Biochemist: The target is a Thiaminase-2/PQQC domain-containing protein from Pocilloporidae: MKNLRSSTAYKCNTYSISPLMAANKSAKEILASLRNEPFSVETEERLGSHAVVQEASAGTLPLAVVERLLCEQYHIIASDTLSMEHLVARFNANEIIREYFQFFLTGEKIAFDKLLSMAKAMKLSDSHLEGYEPRAEAQAYPSYLCRLVHYGEAPQIAAAIAVNFPAFGRMCSRLADALKKNYHMKEEDLEFLRFFGSGDLDDGAIKAIEAYNAEADKGTFKKVNYSDIKRAVRLLQAYEVMFWDSVFSNR

The starting nanobody, numbered sequentially along its chain, is: QVQLQESGGGLVQAGGSLRLSCAASGRFPFLPLQGWFRQAPGKEREFVATITWFFGTTYYTDSVKGRFTISRDNAKNTVYLQMNSLKPDDTAVYYCAAQAFNFGINLEASAFDYWGQGTQVTVSS

Predicted complex (target, then binder):
């Protein structure tokens, strides 16, 4: 047992370092911590057992749900393209951060082309996609992303992308497998869903967060703590779940 | 939709150097993973080196580490393989390869969608 007389200052300082430990996390440690948060574990389980994929795998999912997915994604990708354009411009002076968001801008444009191809294969006209009335619950994700893009900071967005996209990609890949197997869709018509892959996005996010924090340490950018990053990631994950729930729902 | 054009092959003496180039063209020539494979006569095609688009992260097969350097010029959509200290065992047709753009980066060889026609590298003793 420690002697209280000479270690009081030591114990006080040690007991108070939790905020400093949060401020001292490396970008890699931030991503690892976010994946271990209870909300991330819960989101992974909800998406892993989601009715869209379960019913598609059983061959009982109405194709109208897949059509709704495409219609909602048409409007989501249009919004996310503008959001990525804004980020590329906003961080133009920092090559690392600019190139990180340029990657996702390029990806959104390619995803849009593939969405149009899949929609055509499912006999959804361009006018149907344009005239579709989006659901508020499905559009919450791009709406909050837009808010982060204008009023948030790059570490919040980069962490959310790195943590969230693998789950979205797995959902899309599992749905594509089921549509091929049980609905006899051609692989060429499933490229939109395959495009979101399940590869590792951490390398880019780590470098973008590190580049941002270097500028924040100089006073150029405002400092972003773990709790701000955590809130953004939690909300985007919640809106991802809302998207899938809404796409599944027959109103 | 992406075309890959190799150049820079040829005949070189052991211990020499060559630089291979692979230019990408077409719609959305931003390729998240580009690299080089090689195939010697009577052998299977083998991985040599890859580089990622954004941050230039490189991967090499063990037999070329320290001798080969992969690099890229994003403005030209071109990837280079600087091959130093060449050995007769490096003799092969070298193929440029690229992964189609995807949000996830997949390092598996089966994930390479675009291939060049190949360029011969011959290392004489």
């Amino acid at each position: 047992m420690k002697n209280l007389r000479s270690s009081t200052a030591y114990k006080c300082n040690t007991y108070s370092i939790s905020p400093l430990m949060a401020a001292n996390k490396s970008a890699k440690e931030i991503l690892a911590s976010l994946r271990n948060e209870p909300f991330s574990v819960e989101t992974e389980e909800r998406l892993g057992s989601h009715a869209v994929v379960q019913e598609a795998s059983a061959g009982t999912l109405p194709l109208a749900v897949v059509e709704r997915l495409l219609c909602e994604q048409y409007h989501i990708i249009a919004s996310d393209t503008l959001s990525m354009e804004h980020l590329v411009a906003r961080f133009n002076a920092n090559e690392i951060i600019r190139e990180y968001f340029q990657f996702f801008l390029t990806g959104e444009k390619i995803a849009f082309d593939k969405l149009l191809s899949m929609a055509k294969a499912m006999k959804l006209s361009d006018s149907h996609l344009e005239g579709y009335e989006p659901r508020a619950e499905a559009q919450a994700y791009p709406s909050y992303l837009c808010r982060l893009v204008h009023y948030g900071e790059a570490p919040q967005i980069a962490a959310a992308i790195a943590v969230n996209f693998p789950a979205f990609g797995r959902m899309c890949s599992r749905l594509a497998d089921a549509l091929k197997k049980n609905y006899h869709m051609k692989e060429e018509d499933l490229e939109f869903l395959r495009f979101f892959g399940s590869g590792d996005l951490d390398d880019g996010a780590i470098k973008a967060i590190e580049a941002y924090n270097a500028e924040a340490d100089k006073g150029t950018f405002k400092k972003v703590n773990y709790s701000d990053i955590k809130r953004a990631v939690r909300l985007l994950q919640a809106y991802e779940v809302m998207f899938w729930d809404s796409v599944f729902s027959n109103r | 939709q992406v075309q890959l054009q190799e150049s820079g092959g040829g005949l070189v003496q052991a211990g020499g150097s060559l630089r291979l180039s692979c230019a990408a063209s077409g719609r959305f020539p931003f390729l998240p993973l580009q690299g080089w494979f090689r195939q010697a006569p009577g052998k299977e095609r083998e991985f040599v080196a890859t580089i990622t688009w954004f941050f230039g992260t490189t991967y090499y097969t063990d037999s070329v580490k320290g001798r080969f350097t992969i690099s890229r010029d994003n403005a030209k959509n071109t990837v280079y393989l600087q091959m130093n200290s060449l050995k007769p065992d490096d003799t092969a047709v070298y193929y440029c390869a690229a992964q189609a753009f995807n949000f996830g980066i997949n390092l598996e060889a089966s994930a390479f969608d675009y291939w060049g026609q190949g360029t011969q590298v011959t290392v004489s003793s």

Structural biologist: All structures and binding outcomes here come from prediction rather than measurement.

Biochemist: Up, down or flat: how does the first trial, F28W/F103Y, affect predicted binding?

Structural biologist: Down. Binder F28, in CDR1, originally rests against target K109 and I110. Binder F103, in CDR3, sits among target F103, F104, G107, F165, F195 and F196. A tyrosine hydroxyl may suit that oily pocket poorly, but the variant cannot be placed reliably, and neither replacement can be blamed alone. The start remains the parent sequence.

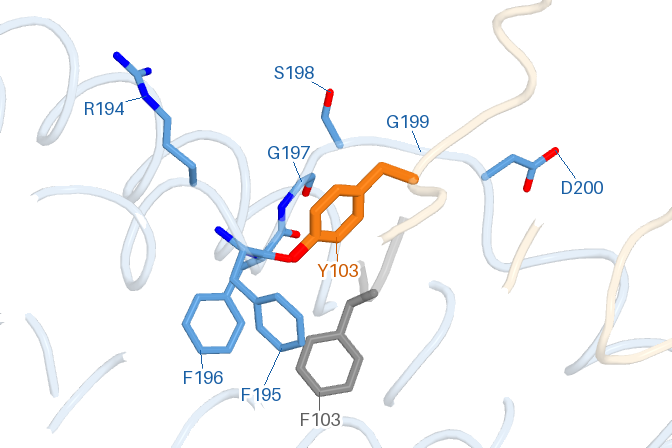
Binder F103Y, overlaid on the earlier pose near target F195 and F196, with the old side chain gray, the new orange and target residues blue. The close-ups each come from a single predicted structure, whose polar contacts are dashed; the text goes by what most predictions agree on, which may be fewer bonds.

Biochemist: Would F28M bind more weakly than the parent sequence, or more strongly?

Structural biologist: Probably neither; the predictions are roughly equal. Methionine loses the ring's contacts with target K109 and I110 and finds no lasting partner, while binder F55 picks up target Y100. The ring at 28 seems dispensable here, but the replacement is not kept.

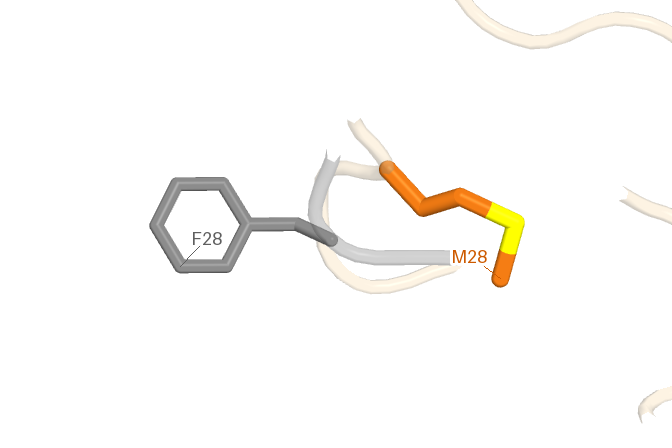
Binder F28M, with the old binder overlaid on the new pose and no target residue near enough to draw.

Biochemist: If you tried F103I in the binder, what would you anticipate?

Structural biologist: A decline in predicted binding. No dependable pose emerges to replace the ring's seat among the target's phenylalanines. Isoleucine is hydrophobic too, but shorter and branched, which suggests that the pocket needs a ring's reach and flat shape. Phenylalanine stays.

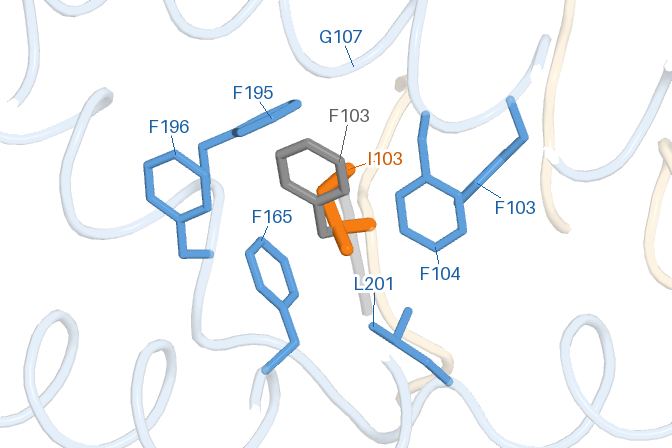
Binder F103I beside target F103, F104, F165, F195 and F196.

Biochemist: What's the binding verdict on F30K?

Structural biologist: Favorable: stronger predicted binding. In CDR1, binder F30 lies against target T106, whereas lysine forms a salt bridge with target E99. Binder F55 also gains contact with target F103. Pairing charges on this helix is plausibly worth more than resting a ring on threonine. K30 enters the parent sequence.

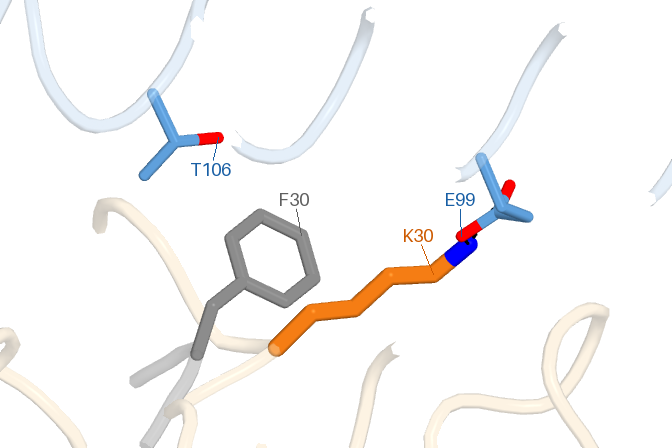
Binder F30K with target E99 and T106.

Biochemist: Does F103Q improve binding, or is it a liability?

Structural biologist: It's a severe liability in the prediction. The parent's ring nestles against target F103, F165, F195 and F196; with glutamine, the binder's placement is uncertain. Burying a polar amide among those rings would probably cost hydrogen bonds to water with little in return. It is dropped.

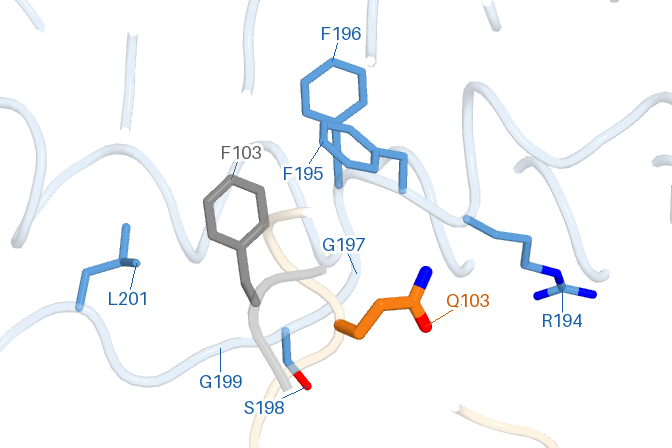
Binder F103Q near target F195, F196 and L201.

Biochemist: Does F101V weaken or strengthen the association?

Structural biologist: It is predicted to weaken it greatly. Binder F101, in CDR3, covers target F103, T106, G107 and I110 along a helix and reaches F195. The valine variant has no trustworthy pose. Glycine leaves room on a helix for a ring to lie close, and valine is probably too short to fill that space. F101 stays.

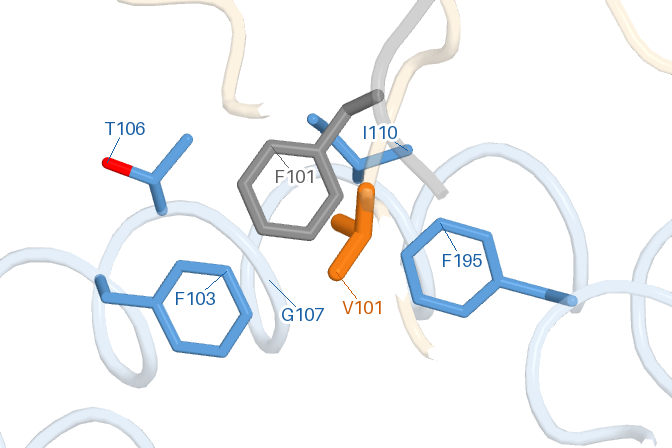
Binder F101V with target F103, T106, G107, I110 and F195.

Biochemist: Up, down or flat for N102S/G104F?

Structural biologist: Up, by a large predicted margin. Both lie in CDR3. Binder 102 merely trades a glancing contact with target F195 for one with target F103. Binder G104 only grazes target S198 and G199, but phenylalanine spreads across the loop from G197 to L201. That added packing is the likelier explanation, although this trial does not separate the replacements. Both join the parent sequence.

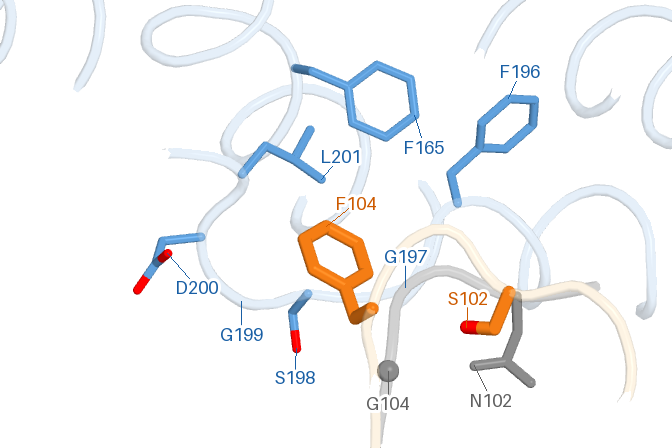
Binder N102S/G104F with target F165, F196 and G197 through L201.

Biochemist: Would A100Y bind more weakly or more strongly?

Structural biologist: Much more weakly, by prediction. Binder A100, in CDR3, has no consistent target partner. Tyrosine reaches target I110, but binder R27 loses its salt bridge to target D113, and binder F28 and P32 lose target T106 and F103, respectively. The added bulk may push CDR1 out of place, so that a new contact costs more than it brings. Alanine stays.

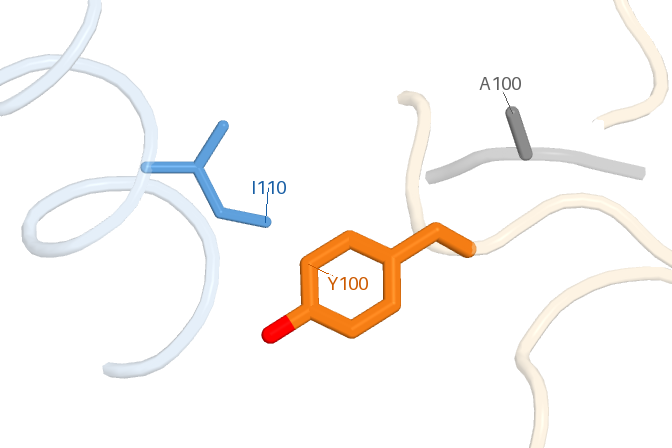
Binder A100Y beside target I110.

Biochemist: What would you anticipate from R27K/F55Y?

Structural biologist: Essentially no change in predicted binding. Lysine preserves CDR1's salt bridge to target D113, as its charge would suggest. In CDR2, binder F55 contacts target Y100, F103 and G204 and makes a backbone hydrogen bond to K207; tyrosine just leans on K207. Neighboring binder F54 shifts from target E99 and Q102 to Y100 and G204, perhaps compensating. Neither replacement is kept.

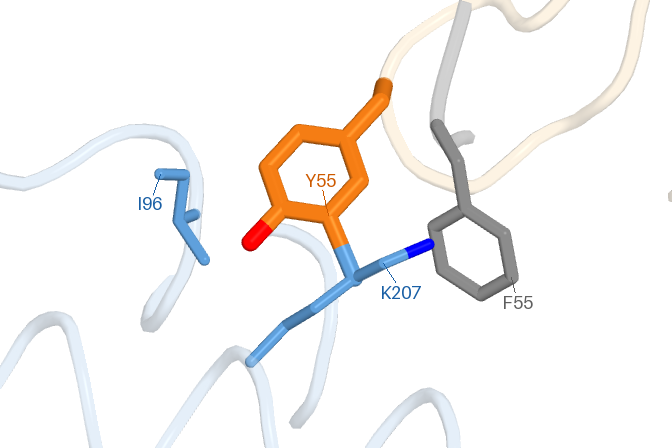
Binder F55Y near target I96 and K207, with the old binder overlaid on the new pose.

Biochemist: What's the verdict on F28W alone?

Structural biologist: Unfavorable: weaker predicted binding. Tryptophan keeps target K109 and I110 but loses T106. That hardly explains the decline, since methionine gave up its contacts harmlessly in an earlier parent sequence. The larger ring may simply fit awkwardly. F28 stays.

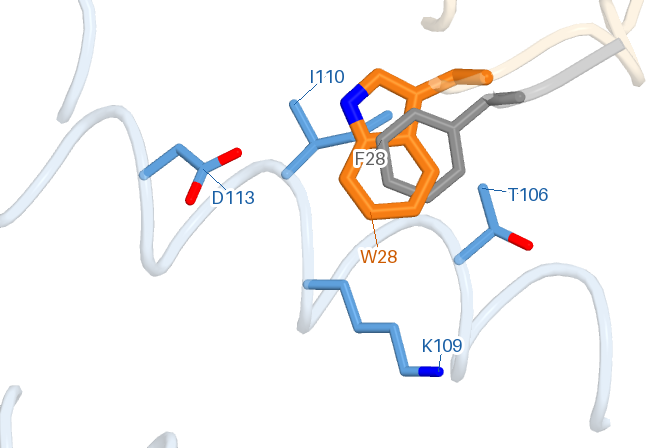
Binder F28W with target T106, K109, I110 and D113.

Biochemist: Is K30Y/F104I an improvement or a liability?

Structural biologist: A major predicted liability. In the parent sequence, binder K30 now only brushes target E99, while binder F104 lines the target's G197 to L201 loop. The variant yields no credible arrangement. Removing either the charge or the flat ring could hurt, and their shares are unknown. Both replacements are discarded.

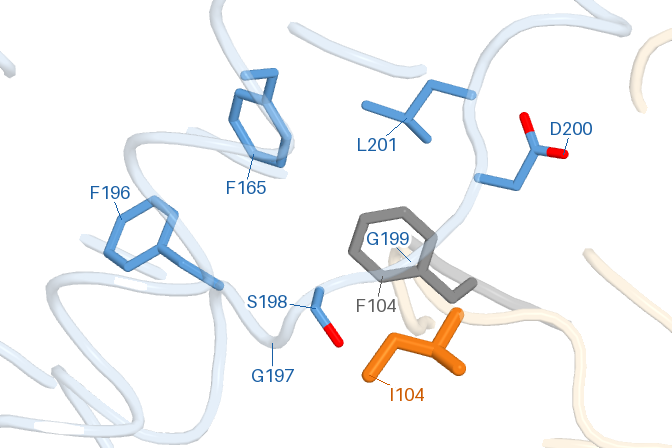
Binder F104I with target F165, F196 and G197 through L201.

Biochemist: Does F104S weaken or strengthen the association?

Structural biologist: It weakens the modelled association. Serine hydrogen bonds to the backbone of target S198 and D200, but the ring's broad packing disappears, as do binder T57's hydrogen bonds to target D203 and K207. Covering this loop appears to matter more than bonding to its backbone. The parent sequence stands.

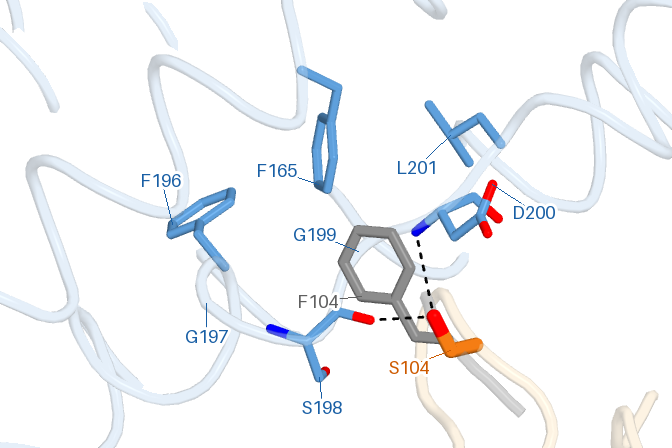
Binder F104S beside the target loop containing S198 and D200.

Biochemist: Up, down or flat for F55G?

Structural biologist: Up, in the prediction. Glycine surrenders the packing against target Y100, F103 and G204 and only skims K207. However, binder W53 now settles against target E99 and Q102 and hydrogen bonds to E99's backbone. Glycine's small size and flexibility may let CDR2 reseat, outweighing the losses, which include binder T57's bond to target D203. G55 is carried forward.

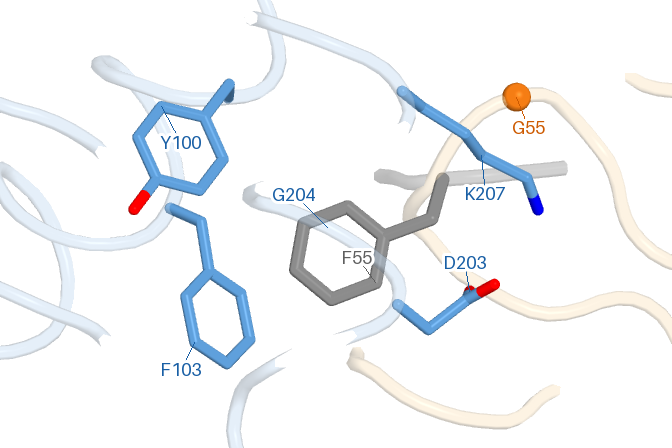
Binder F55G with target Y100, F103, D203, G204 and K207.

Biochemist: Would P32T/F101W bind more weakly or more strongly than the parent sequence?

Structural biologist: Far more weakly, as computed. Tryptophan touches the same target residues as binder F101, while threonine loosens the hold that CDR1's proline has on target F103. Binder R27 loses target D113, and binder F28 loses target T106 and K109. Either a bulkier ring or the loss of proline's rigidity could unsettle CDR1. Neither replacement is kept.

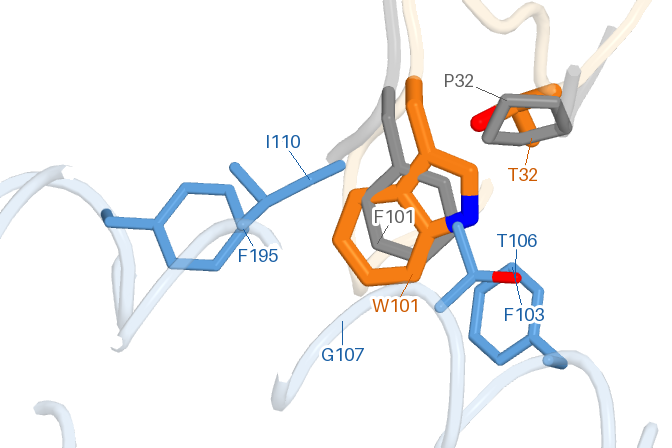
Binder P32T/F101W with target F103, T106, G107, I110 and F195.

Biochemist: Which design is best overall?

Structural biologist: The one carrying F30K/F55G/N102S/G104F, with a confidently modelled interface and far better predicted binding than the start: QVQLQESGGGLVQAGGSLRLSCAASGRFPKLPLQGWFRQAPGKEREFVATITWFGGTTYYTDSVKGRFTISRDNAKNTVYLQMNSLKPDDTAVYYCAAQAFSFFINLEASAFDYWGQGTQVTVSS

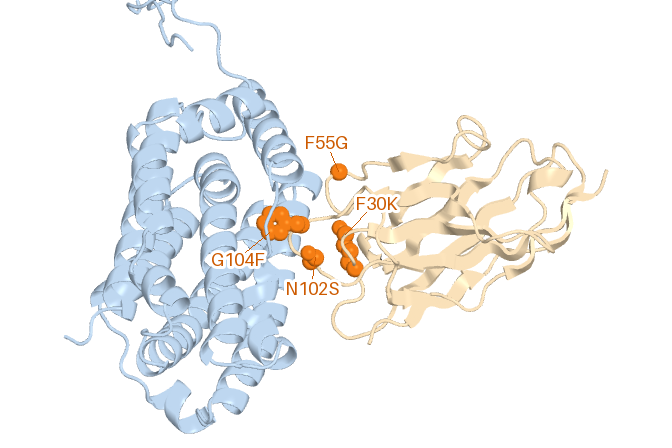
The final complex, with the target pale blue, the binder pale orange and side chains that differ from the start as orange spheres.

Biochemist: What does this target want from a binder?

Structural biologist: The predictions favor a core of CDR3 phenylalanines: binder F101 on the target helix around G107, binder F103 among target F104, F165, F195 and F196, and binder F104 across the target's G197 to L201 loop.

Around that core, they favor positive charges at binder 27 and 30, facing target D113 and E99. In CDR2, they favor glycine at 55 beside aromatic W53 and F54, which lie against the target helix from E99 to F103.

They disfavor smaller aliphatic or polar replacements for the core rings, and extra bulk at binder 28 or 100. Tyrosine at binder 103, tryptophan at 101 and threonine at 32 also look risky, though each appears only alongside another replacement.